# A nanobody against a tetratricopeptide repeat protein, swap by swap

A phenylalanine sits on one of the helices of our target, a tetratricopeptide repeat protein from Comamonadaceae. It offers a binder an aromatic ring in a site rich in alanine and glycine. Our binder was a nanobody of 113 residues, numbered here sequentially along the chain. Every structure was computed, and each effect I describe rests on how a modelled interface was rated, with nothing measured.

Here is the target: MDPRAQKEAQLTEALNAYAEGQFDEAIVKLTPLADAPELPLTLQIKARKFMAFSHCAAGRPRPCRQQFELALEQDPTFQLTEAEKGHPVWGREFINARNAARSKRNTRKTS

And here is the starting nanobody: QVQLVESGGGLVQPGRSLRLSCAASGYPISMALMAWYRQAPGKQRELVASISIRGRAKYADSVKGRFTISRDNGKNTVYLQMNSLKPEDTAVYYCNVYGSDYWGQGTQVTVSS

A model of the two together, with the target as the first chain:
């Protein structure tokens, strides 16, 4: 009915799937939300963050890093909490993604 | 940086029980699916039990009905209650953030005559 309410409900379903360890199911549900114009940027970024978390938890660090890179393109101020940074896989992949994004921004700043 | 410290292993007779603990630091386990694995000499490491963020447990067929995984998020600790132990349960037991390649020293469980 309300497109935003439908997208928010799907986000809740995706986060529940993630919490149950159903990482591929979570990614399928999150994919249409990460760029959904009906959602505020904060929820689009949250969807992309949990896509990254899902890929990393499923043992796919390169897709994980790619989602972090896309999140940083959407919002250069995107950050993990200090607790989230401690994860042995996505903590590392977020650092790599952030470094890549900072390098791109620095090379674009000329003059 | 996450650190996981397993304890509670030992030498016990068949039919007895042990309770393993996994104390975590540097990462809140409330945010992760946690697992216990075991590795016997000369064998591949195998998943024994996992527990989701919501507390749903899954078990390998060889331990169903005998082992119980649990978590205490307030203590940042995961447990494995092992009942009715058998000689084939002899292994080093590891806890693990599911999907990670980080492994601690583990705790030895030996079930023998």
């Amino acid at each position: 009915m309300d497109p935003r309410a439908q997208k928010e409900a799907q986000l809740t379903e995706a986060l529940n799937a993630y919490a149950e360890g159903q990482f591929d199911e979570a990614i399928v549900k999150l994919t249409p939300l990460a760029d959904a114009p009906e959602l505020p940027l904060t929820l689009q970024i949250k969807a992309r963050k949990f896509m990254a978390f899902s890929h990393c938890a499923a043992g796919r660090p390169r897709p994980c890093r790619q989602q972090f890179e896309l999140a940083l393109e959407q919002d250069p101020t995107f950050q993990l909490t200090e607790a989230e940074k401690g994860h042995p896989v996505w903590g590392r992949e977020f650092i790599n993604a952030r470094n890549a994004a900072r390098s791109k921004r620095n090379t674009r700043k000329t003059s | 940086q996450v650190q996981l410290v397993e304890s509670g292993g030992g030498l016990v007779q068949p039919g007895r029980s042990l309770r393993l603990s996994c104390a975590a630091s540097g990462y809140p386990i409330s945010m992760a699916l946690m697992a216990w694995y075991r590795q016997a000499p000369g064998k591949q490491r195998e998943l024994v039990a996992s527990i989701s963020i919501r507390g749903r447990a899954k078990y390998a067929d060889s331990v169903k009905g005998r082992f119980t995984i649990s978590r205490d998020n307030g203590k940042n600790t995961v447990y494995l209650q092992m009942n009715s132990l058998k000689p084939e349960d002899t292994a080093v037991y590891y806890c693990n953030v599911y999907g990670s390649d980080y492994w601690g020293q583990g705790t030895q469980v030996t079930v023998s005559s």

At the outset, the binder's CDR1 reached the target's Phe23 and its stretch from Ala83 to His87. CDR2 lay against target residues Asn16 to Glu20, while CDR3 met Phe23, His87 and Pro88. Every swap was made in the binder and compared with the working design, meaning the best one up to that point.

## Asparagine in place of Leu33

With asparagine in place of Leu33, the binder was predicted to rank below the starting design. This CDR1 leucine had rested against the target's Phe23, and the variant could not be placed reliably. A polar amide was presumably a poor substitute beside an aromatic ring.

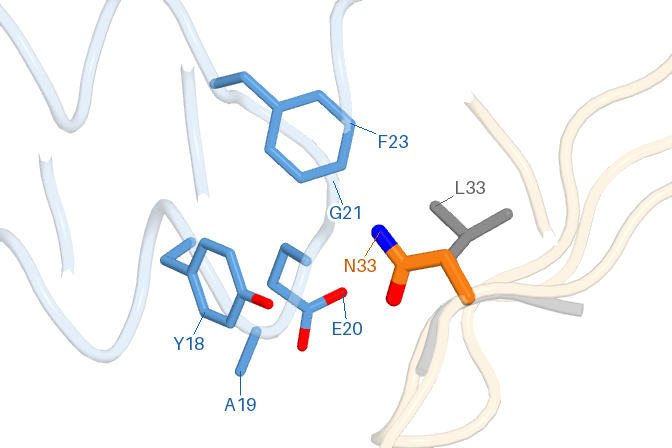
Asparagine in place of Leu33 near Ala19, Gly21 and Phe23, with the old side chain gray, the new one orange and target residues blue. Only one of the repeated predictions is pictured each time, with dashes for its possible hydrogen bonds; only those that persist from model to model count as bonds in the text.

## Threonine in place of Gly99

The variant with threonine in place of Gly99, modelled with the target, seemed a weaker binder. Gly99, in CDR3, had only grazed the target's Cys56, Ala57, Gly59 and Val89. No dependable complex emerged, so I can only suggest that branching close to the backbone fitted badly.

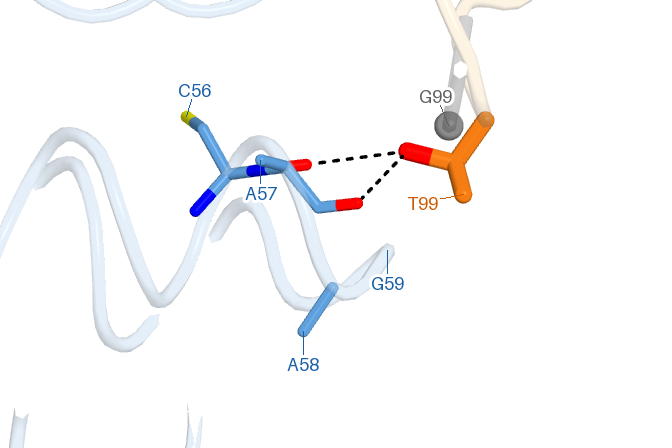
Threonine in place of Gly99, with target residues Cys56 to Gly59.

## Tyrosine in place of Ile53

With tyrosine in place of Ile53, the binder appeared in the prediction to hold less tightly. The CDR2 isoleucine had nestled against the target's Tyr18 and Ala19, with a hydrogen bond from its backbone to that of Ala19. The variant's position was uncertain; a large ring may have disturbed that close approach.

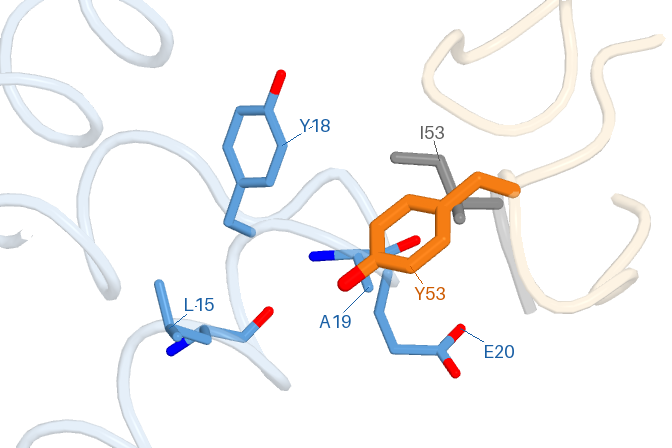
Tyrosine in place of Ile53, overlaid on the earlier pose, with the target's Tyr18, Ala19 and Glu20.

## Tyrosine in place of Leu33

If tyrosine stood in place of Leu33, the prediction went, binding would be worse. Leucine's contact with the target's Phe23 gave way to a model too uncertain to read. Tyrosine brings both a ring and a hydroxyl, and this design could not tell us which was at fault.

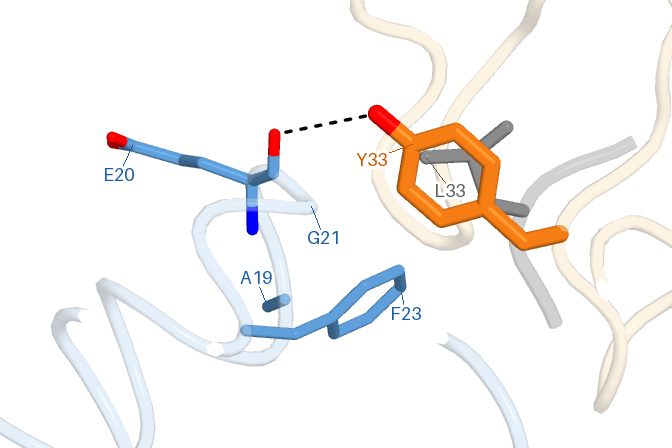
Tyrosine in place of Leu33, with the target's Ala19, Gly21 and Phe23.

## Tryptophan in place of Ile53, lysine in place of Arg54

With tryptophan in place of Ile53 and lysine in place of Arg54, predicted affinity was compromised. Ile53 had met the target's Tyr18 and Ala19, while Arg54 had hydrogen-bonded to its Asn16 and lain along Ala19 and Glu20. The variant found no convincing arrangement, and either CDR2 swap could have been responsible.

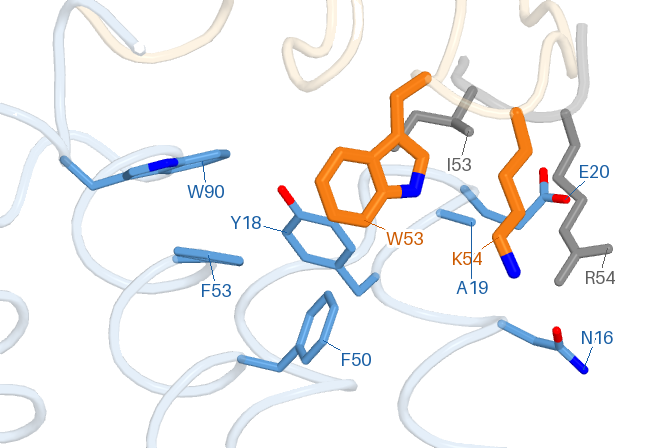
Tryptophan in place of Ile53 and lysine in place of Arg54, with target residues including Asn16, Tyr18, Ala19 and Glu20.

## Asparagine in place of Tyr27, alanine in place of Leu33

With asparagine in place of Tyr27 and alanine in place of Leu33, the binder ranked below the working design in the computation. Tyr27 had covered the target's Ala83, Gly86 and His87, and Leu33 its Phe23. Both CDR1 side chains shrank, plausibly costing contact at either patch, but the modelled complex was unreliable.

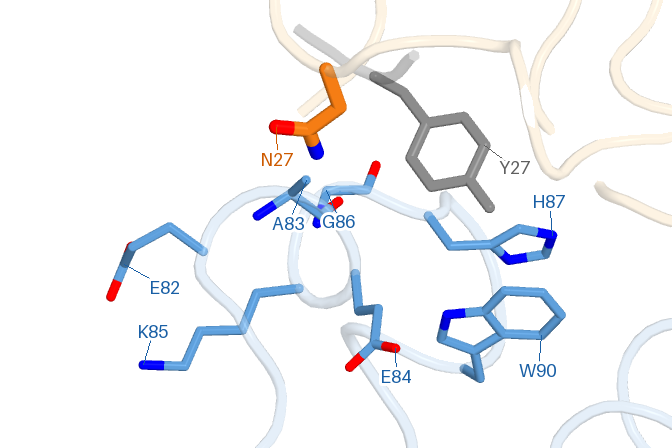
Asparagine in place of Tyr27, overlaid on the earlier pose, with the target's Ala83, Gly86 and His87.

## Leucine in place of Arg54, asparagine in place of Gly99

Modelled with the target, the variant with leucine in place of Arg54 and asparagine in place of Gly99 looked a stronger binder. Leu54 gave up arginine's hydrogen bond to the target's Asn16, stayed against Ala19 and Glu20, and made a backbone-to-backbone hydrogen bond with Ala19. Where glycine had hardly made contact, Asn99 hydrogen-bonded to the backbone of the target's Ala57 and leaned on Gly59.

Alanine has no polar side chain, so its backbone is the only hydrogen-bonding partner it offers. Both new residues used such a partner, though I cannot divide the credit. The pair entered the working design.

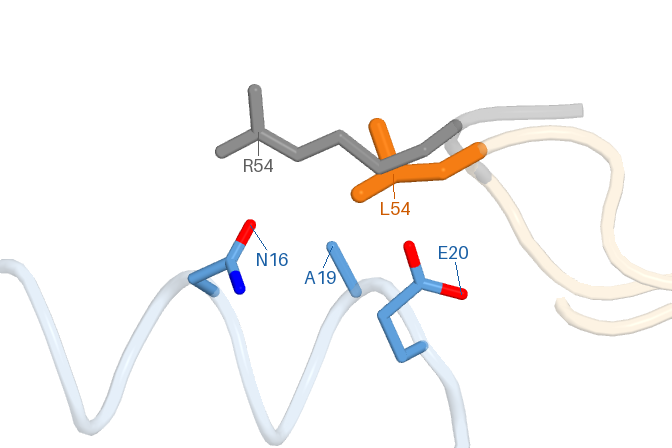
Leucine in place of Arg54, with the target's Asn16, Ala19 and Glu20.

## Histidine in place of Tyr98

With histidine in place of Tyr98, the modelled binder appeared to grip less tightly. The CDR3 tyrosine had pressed against the target's Phe23, whereas histidine merely brushed Ala57. The smaller, more polar ring apparently could not maintain the aromatic contact.

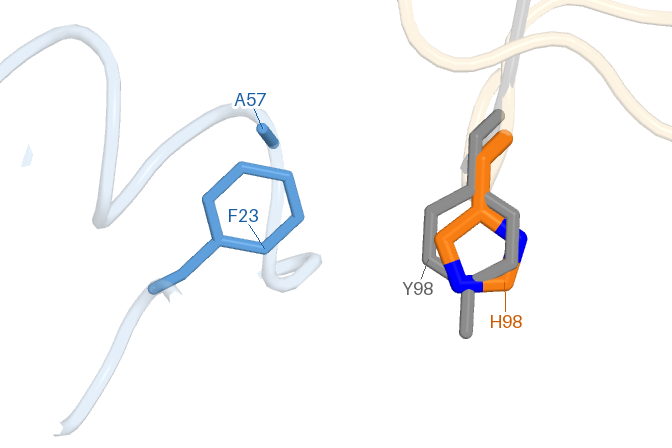
Histidine in place of Tyr98, with the target's Phe23 and Ala57.

## Valine in place of Met31

Given valine in place of Met31, the binder was expected to bind worse. The CDR1 methionine had stretched across the target's Ala83 and Glu84. Short, branched valine may have lacked the reach, although the variant's placement was too doubtful to confirm that.

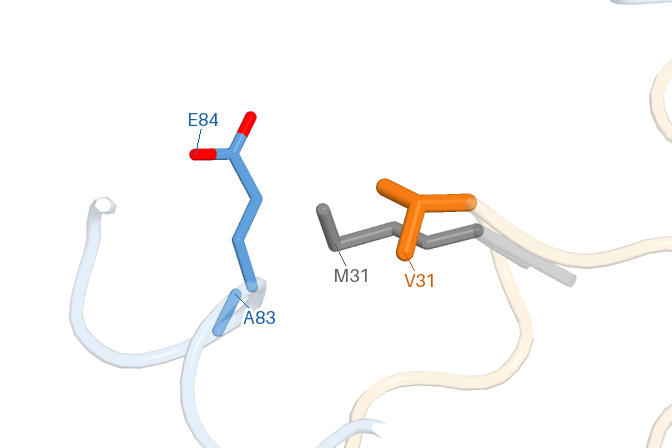
Valine in place of Met31, with the target's Ala83 and Glu84.

## Glutamate in place of Asn99

With glutamate in place of Asn99, predicted affinity fell sharply. Asparagine had supplied a hydrogen bond to the backbone of the target's Ala57, and the variant had no trustworthy pose. An amide can donate a hydrogen bond to a backbone carbonyl and a charged carboxylate cannot, which may explain the drop.

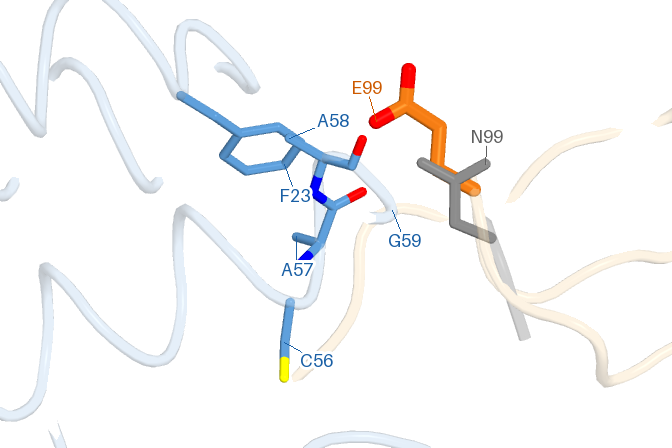
Glutamate in place of Asn99, with the target's Phe23 and Cys56 to Gly59.

## Leucine in place of Ala32

With leucine in place of Ala32, the binder was predicted to rank above the working design. This CDR1 alanine had scarcely reached the target's His87; leucine settled against both His87 and Pro88, probably filling spare room beside their rings.

Other binder residues adjusted. Tyr27 gained a hydrogen bond to the backbone of the target's Ala83 and a contact with Pro88, and the backbone of Met31 hydrogen-bonded to His87. Meanwhile Pro28 left Ala83, and Val97 left His87 and Pro88. Leu32 was carried forward.

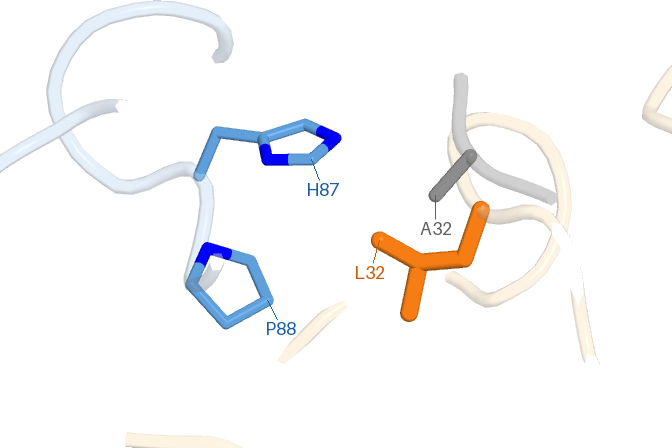
Leucine in place of Ala32, with the target's His87 and Pro88.

## Proline in place of Leu33

The modelled variant with proline in place of Leu33 seemed a much weaker binder. Proline only skimmed the target's Phe23, and the binder's Met31 lost touch with the target's Glu84. Its short reach and constrained backbone may both have hurt CDR1.

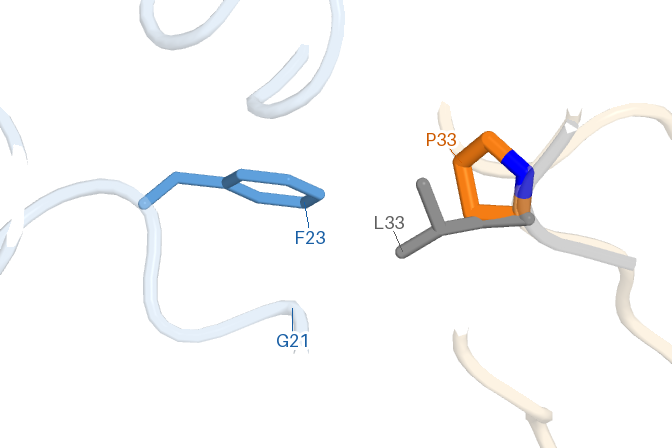
Proline in place of Leu33, with the target's Gly21 and Phe23.

## Leucine in place of Asn99

With leucine in place of Asn99, the binder appeared in the model to bind far less tightly. Leucine touched the target's Ala58, and the binder's Tyr27 gained contact with the target's Ala83, but the hydrogen bond to Ala57 and the contact with Gly59 vanished. Since leucine and asparagine are similar in shape, I infer that the amide mattered.

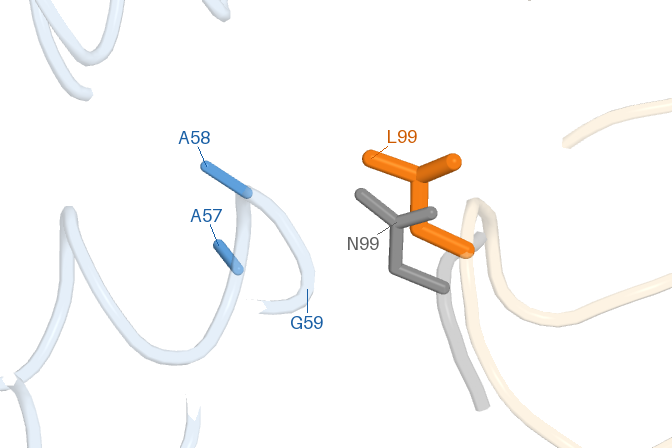
Leucine in place of Asn99, with the target's Ala57, Ala58 and Gly59.

## Glycine in place of Ser52

If glycine stood in place of Ser52, binding was expected to be far worse. This CDR2 serine, initially hydrogen-bonded to the target's Glu20, by now bonded to the backbone of Ala19 while resting against Glu20. Glycine kept only a faint contact with Ala19. Losing the hydroxyl probably removed an anchor.

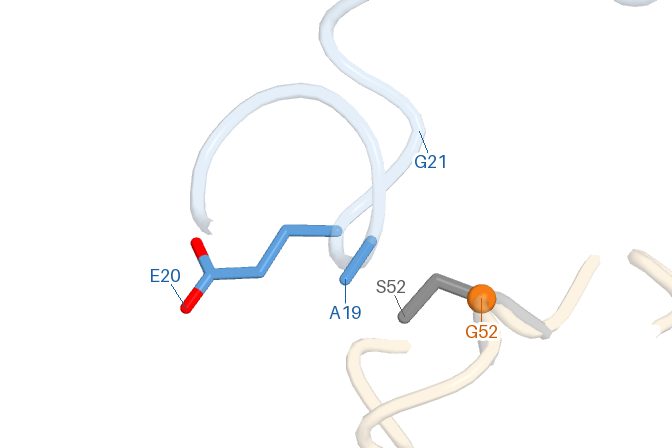
Glycine in place of Ser52, with the target's Ala19, Glu20 and Gly21.

## Proline in place of Leu33, leucine in place of Ile53

With proline in place of Leu33 and leucine in place of Ile53, computed affinity was severely compromised. The original residues had met the target's Phe23 and its Tyr18 and Ala19, respectively, and the variant could not be positioned with confidence. Proline alone had already caused a large predicted loss, so we learned little about Leu53.

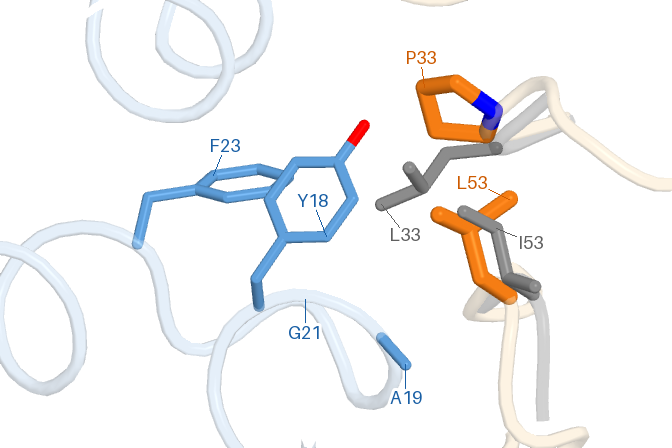
Proline in place of Leu33 and leucine in place of Ile53, overlaid on the earlier pose, with the target's Tyr18, Ala19, Gly21 and Phe23.

## Tryptophan in place of Ser52

With tryptophan in place of Ser52, the predicted ranking fell far below the working design. Yet tryptophan reached further than serine, hydrogen-bonding to the backbone of the target's Tyr18 and Ala19 and touching Tyr18, Glu20, Gly21 and Phe23. Those contacts do not explain the loss. The binder's Met31 did come away from the target's Glu84, so the bulk may have shifted the overall fit.

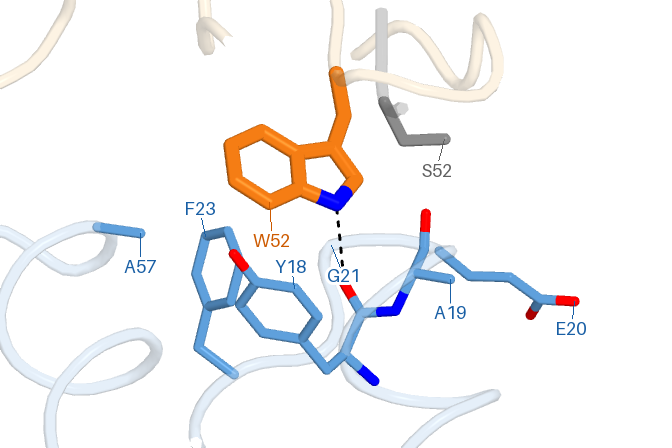
Tryptophan in place of Ser52, with target residues Tyr18 to Gly21, Phe23 and Ala57.

## Tyrosine in place of Ser52

The variant with tyrosine in place of Ser52, once modelled, looked a far weaker binder. No credible complex replaced serine's fit against the target's Ala19 and Glu20. Taken with glycine and tryptophan, this suggested that the position needed a hydrogen-bonding group on a small side chain.

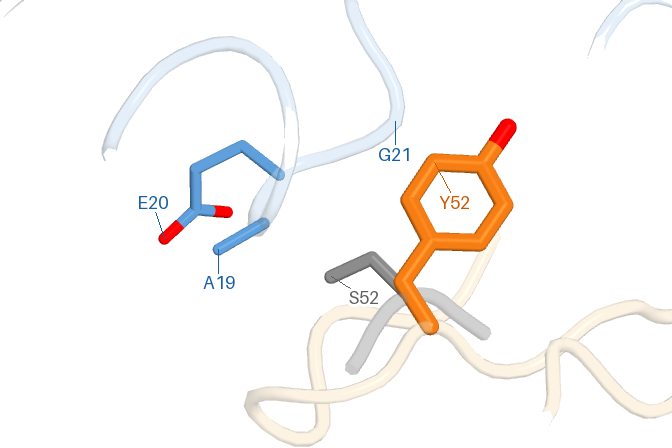
Tyrosine in place of Ser52, with the target's Ala19, Glu20 and Gly21.

## Phenylalanine in place of Leu33

With phenylalanine in place of Leu33, the binder was predicted to hold the target far more tightly. Leucine had engaged just the target's Phe23; the ring kept that contact and spread across Tyr18, Ala19, Gly21 and Ala57. Phe33 joined the working design.

A broad, nonpolar face seemed to suit this patch, which asparagine and proline could not cover. Tyrosine's earlier predicted loss might reflect a hydroxyl with nowhere to go, but it was tried before the swaps at positions 32, 54 and 99, so the comparison was imperfect.

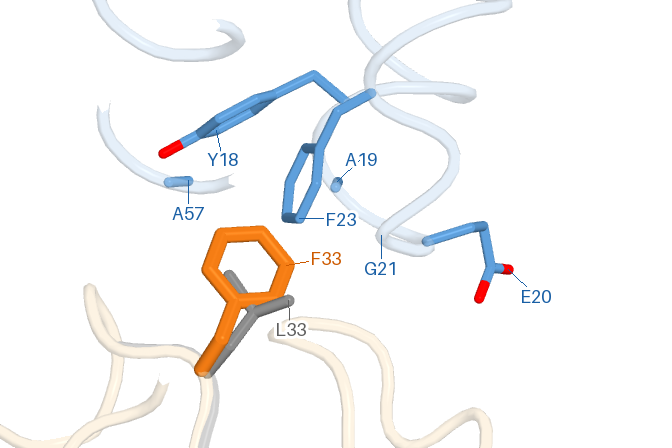
Phenylalanine in place of Leu33, with target residues Tyr18 to Gly21, Phe23 and Ala57.

## Arginine in place of Leu54, glycine in place of Asn99

With arginine in place of Leu54 and glycine in place of Asn99, the binder was expected to bind worse. These swaps restored the starting residues. Arginine regained its hydrogen bond to the target's Asn16, but the backbone bond with Ala19 disappeared. Glycine surrendered asparagine's hydrogen bonds, which by then reached the backbone of both Ala57 and Ala58. Leu54 and Asn99 stayed, supported again as a pair.

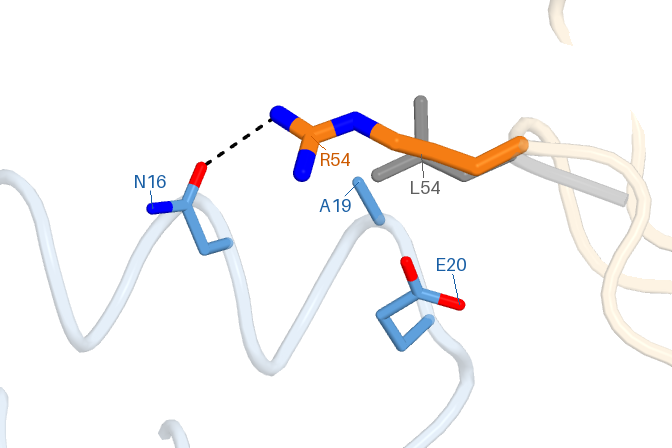
Arginine in place of Leu54, with the target's Asn16, Ala19 and Glu20.

## What the target wants from a binder

The best design overall carried Leu32, Phe33, Leu54 and Asn99. Its modelled interface was confident, and it was predicted to bind far better than the starting nanobody.

Here is its sequence: QVQLVESGGGLVQPGRSLRLSCAASGYPISMLFMAWYRQAPGKQRELVASISILGRAKYADSVKGRFTISRDNGKNTVYLQMNSLKPEDTAVYYCNVYNSDYWGQGTQVTVSS

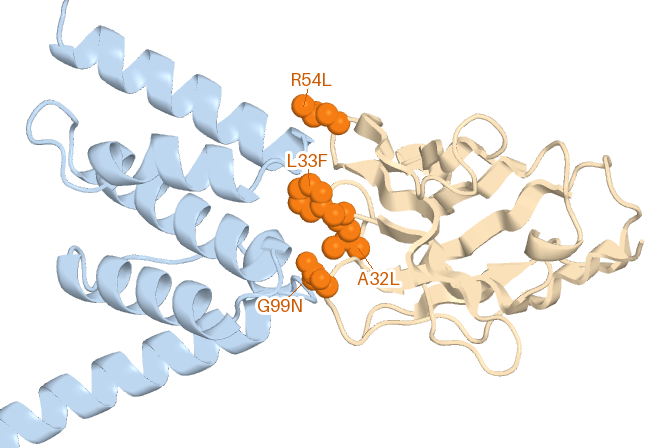
The whole final complex, with the target pale blue, the binder pale orange and side chains that differ from the start as orange spheres.

The predictions favored nonpolar bulk in CDR1: phenylalanine at binder position 33, over the target's Phe23 and its neighbours, and leucine at 32, against His87 and Pro88. They also favored keeping the binder's Tyr27 and long Met31 by the target's Ala83, though Tyr27 was never changed alone. The binder's Tyr98 fared better than histidine, but was not among the final contacts.

Elsewhere they favored hydrogen bonds to the target's backbone. The binder's small Ser52 and the backbones of Ile53 and Leu54 converged on Ala19, while the short amide of Asn99 suited the helix end at Ala57 and Ala58. Leu54 was only ever introduced together with Asn99.

The predictions argued against asparagine, proline or tyrosine at binder position 33, valine at 31, glycine at 52, large rings at 52 or 53, and threonine, glutamate or leucine at 99. Extra contact alone was not enough: they favored added bulk at 32 and 33, and small polar side chains at 52 and 99.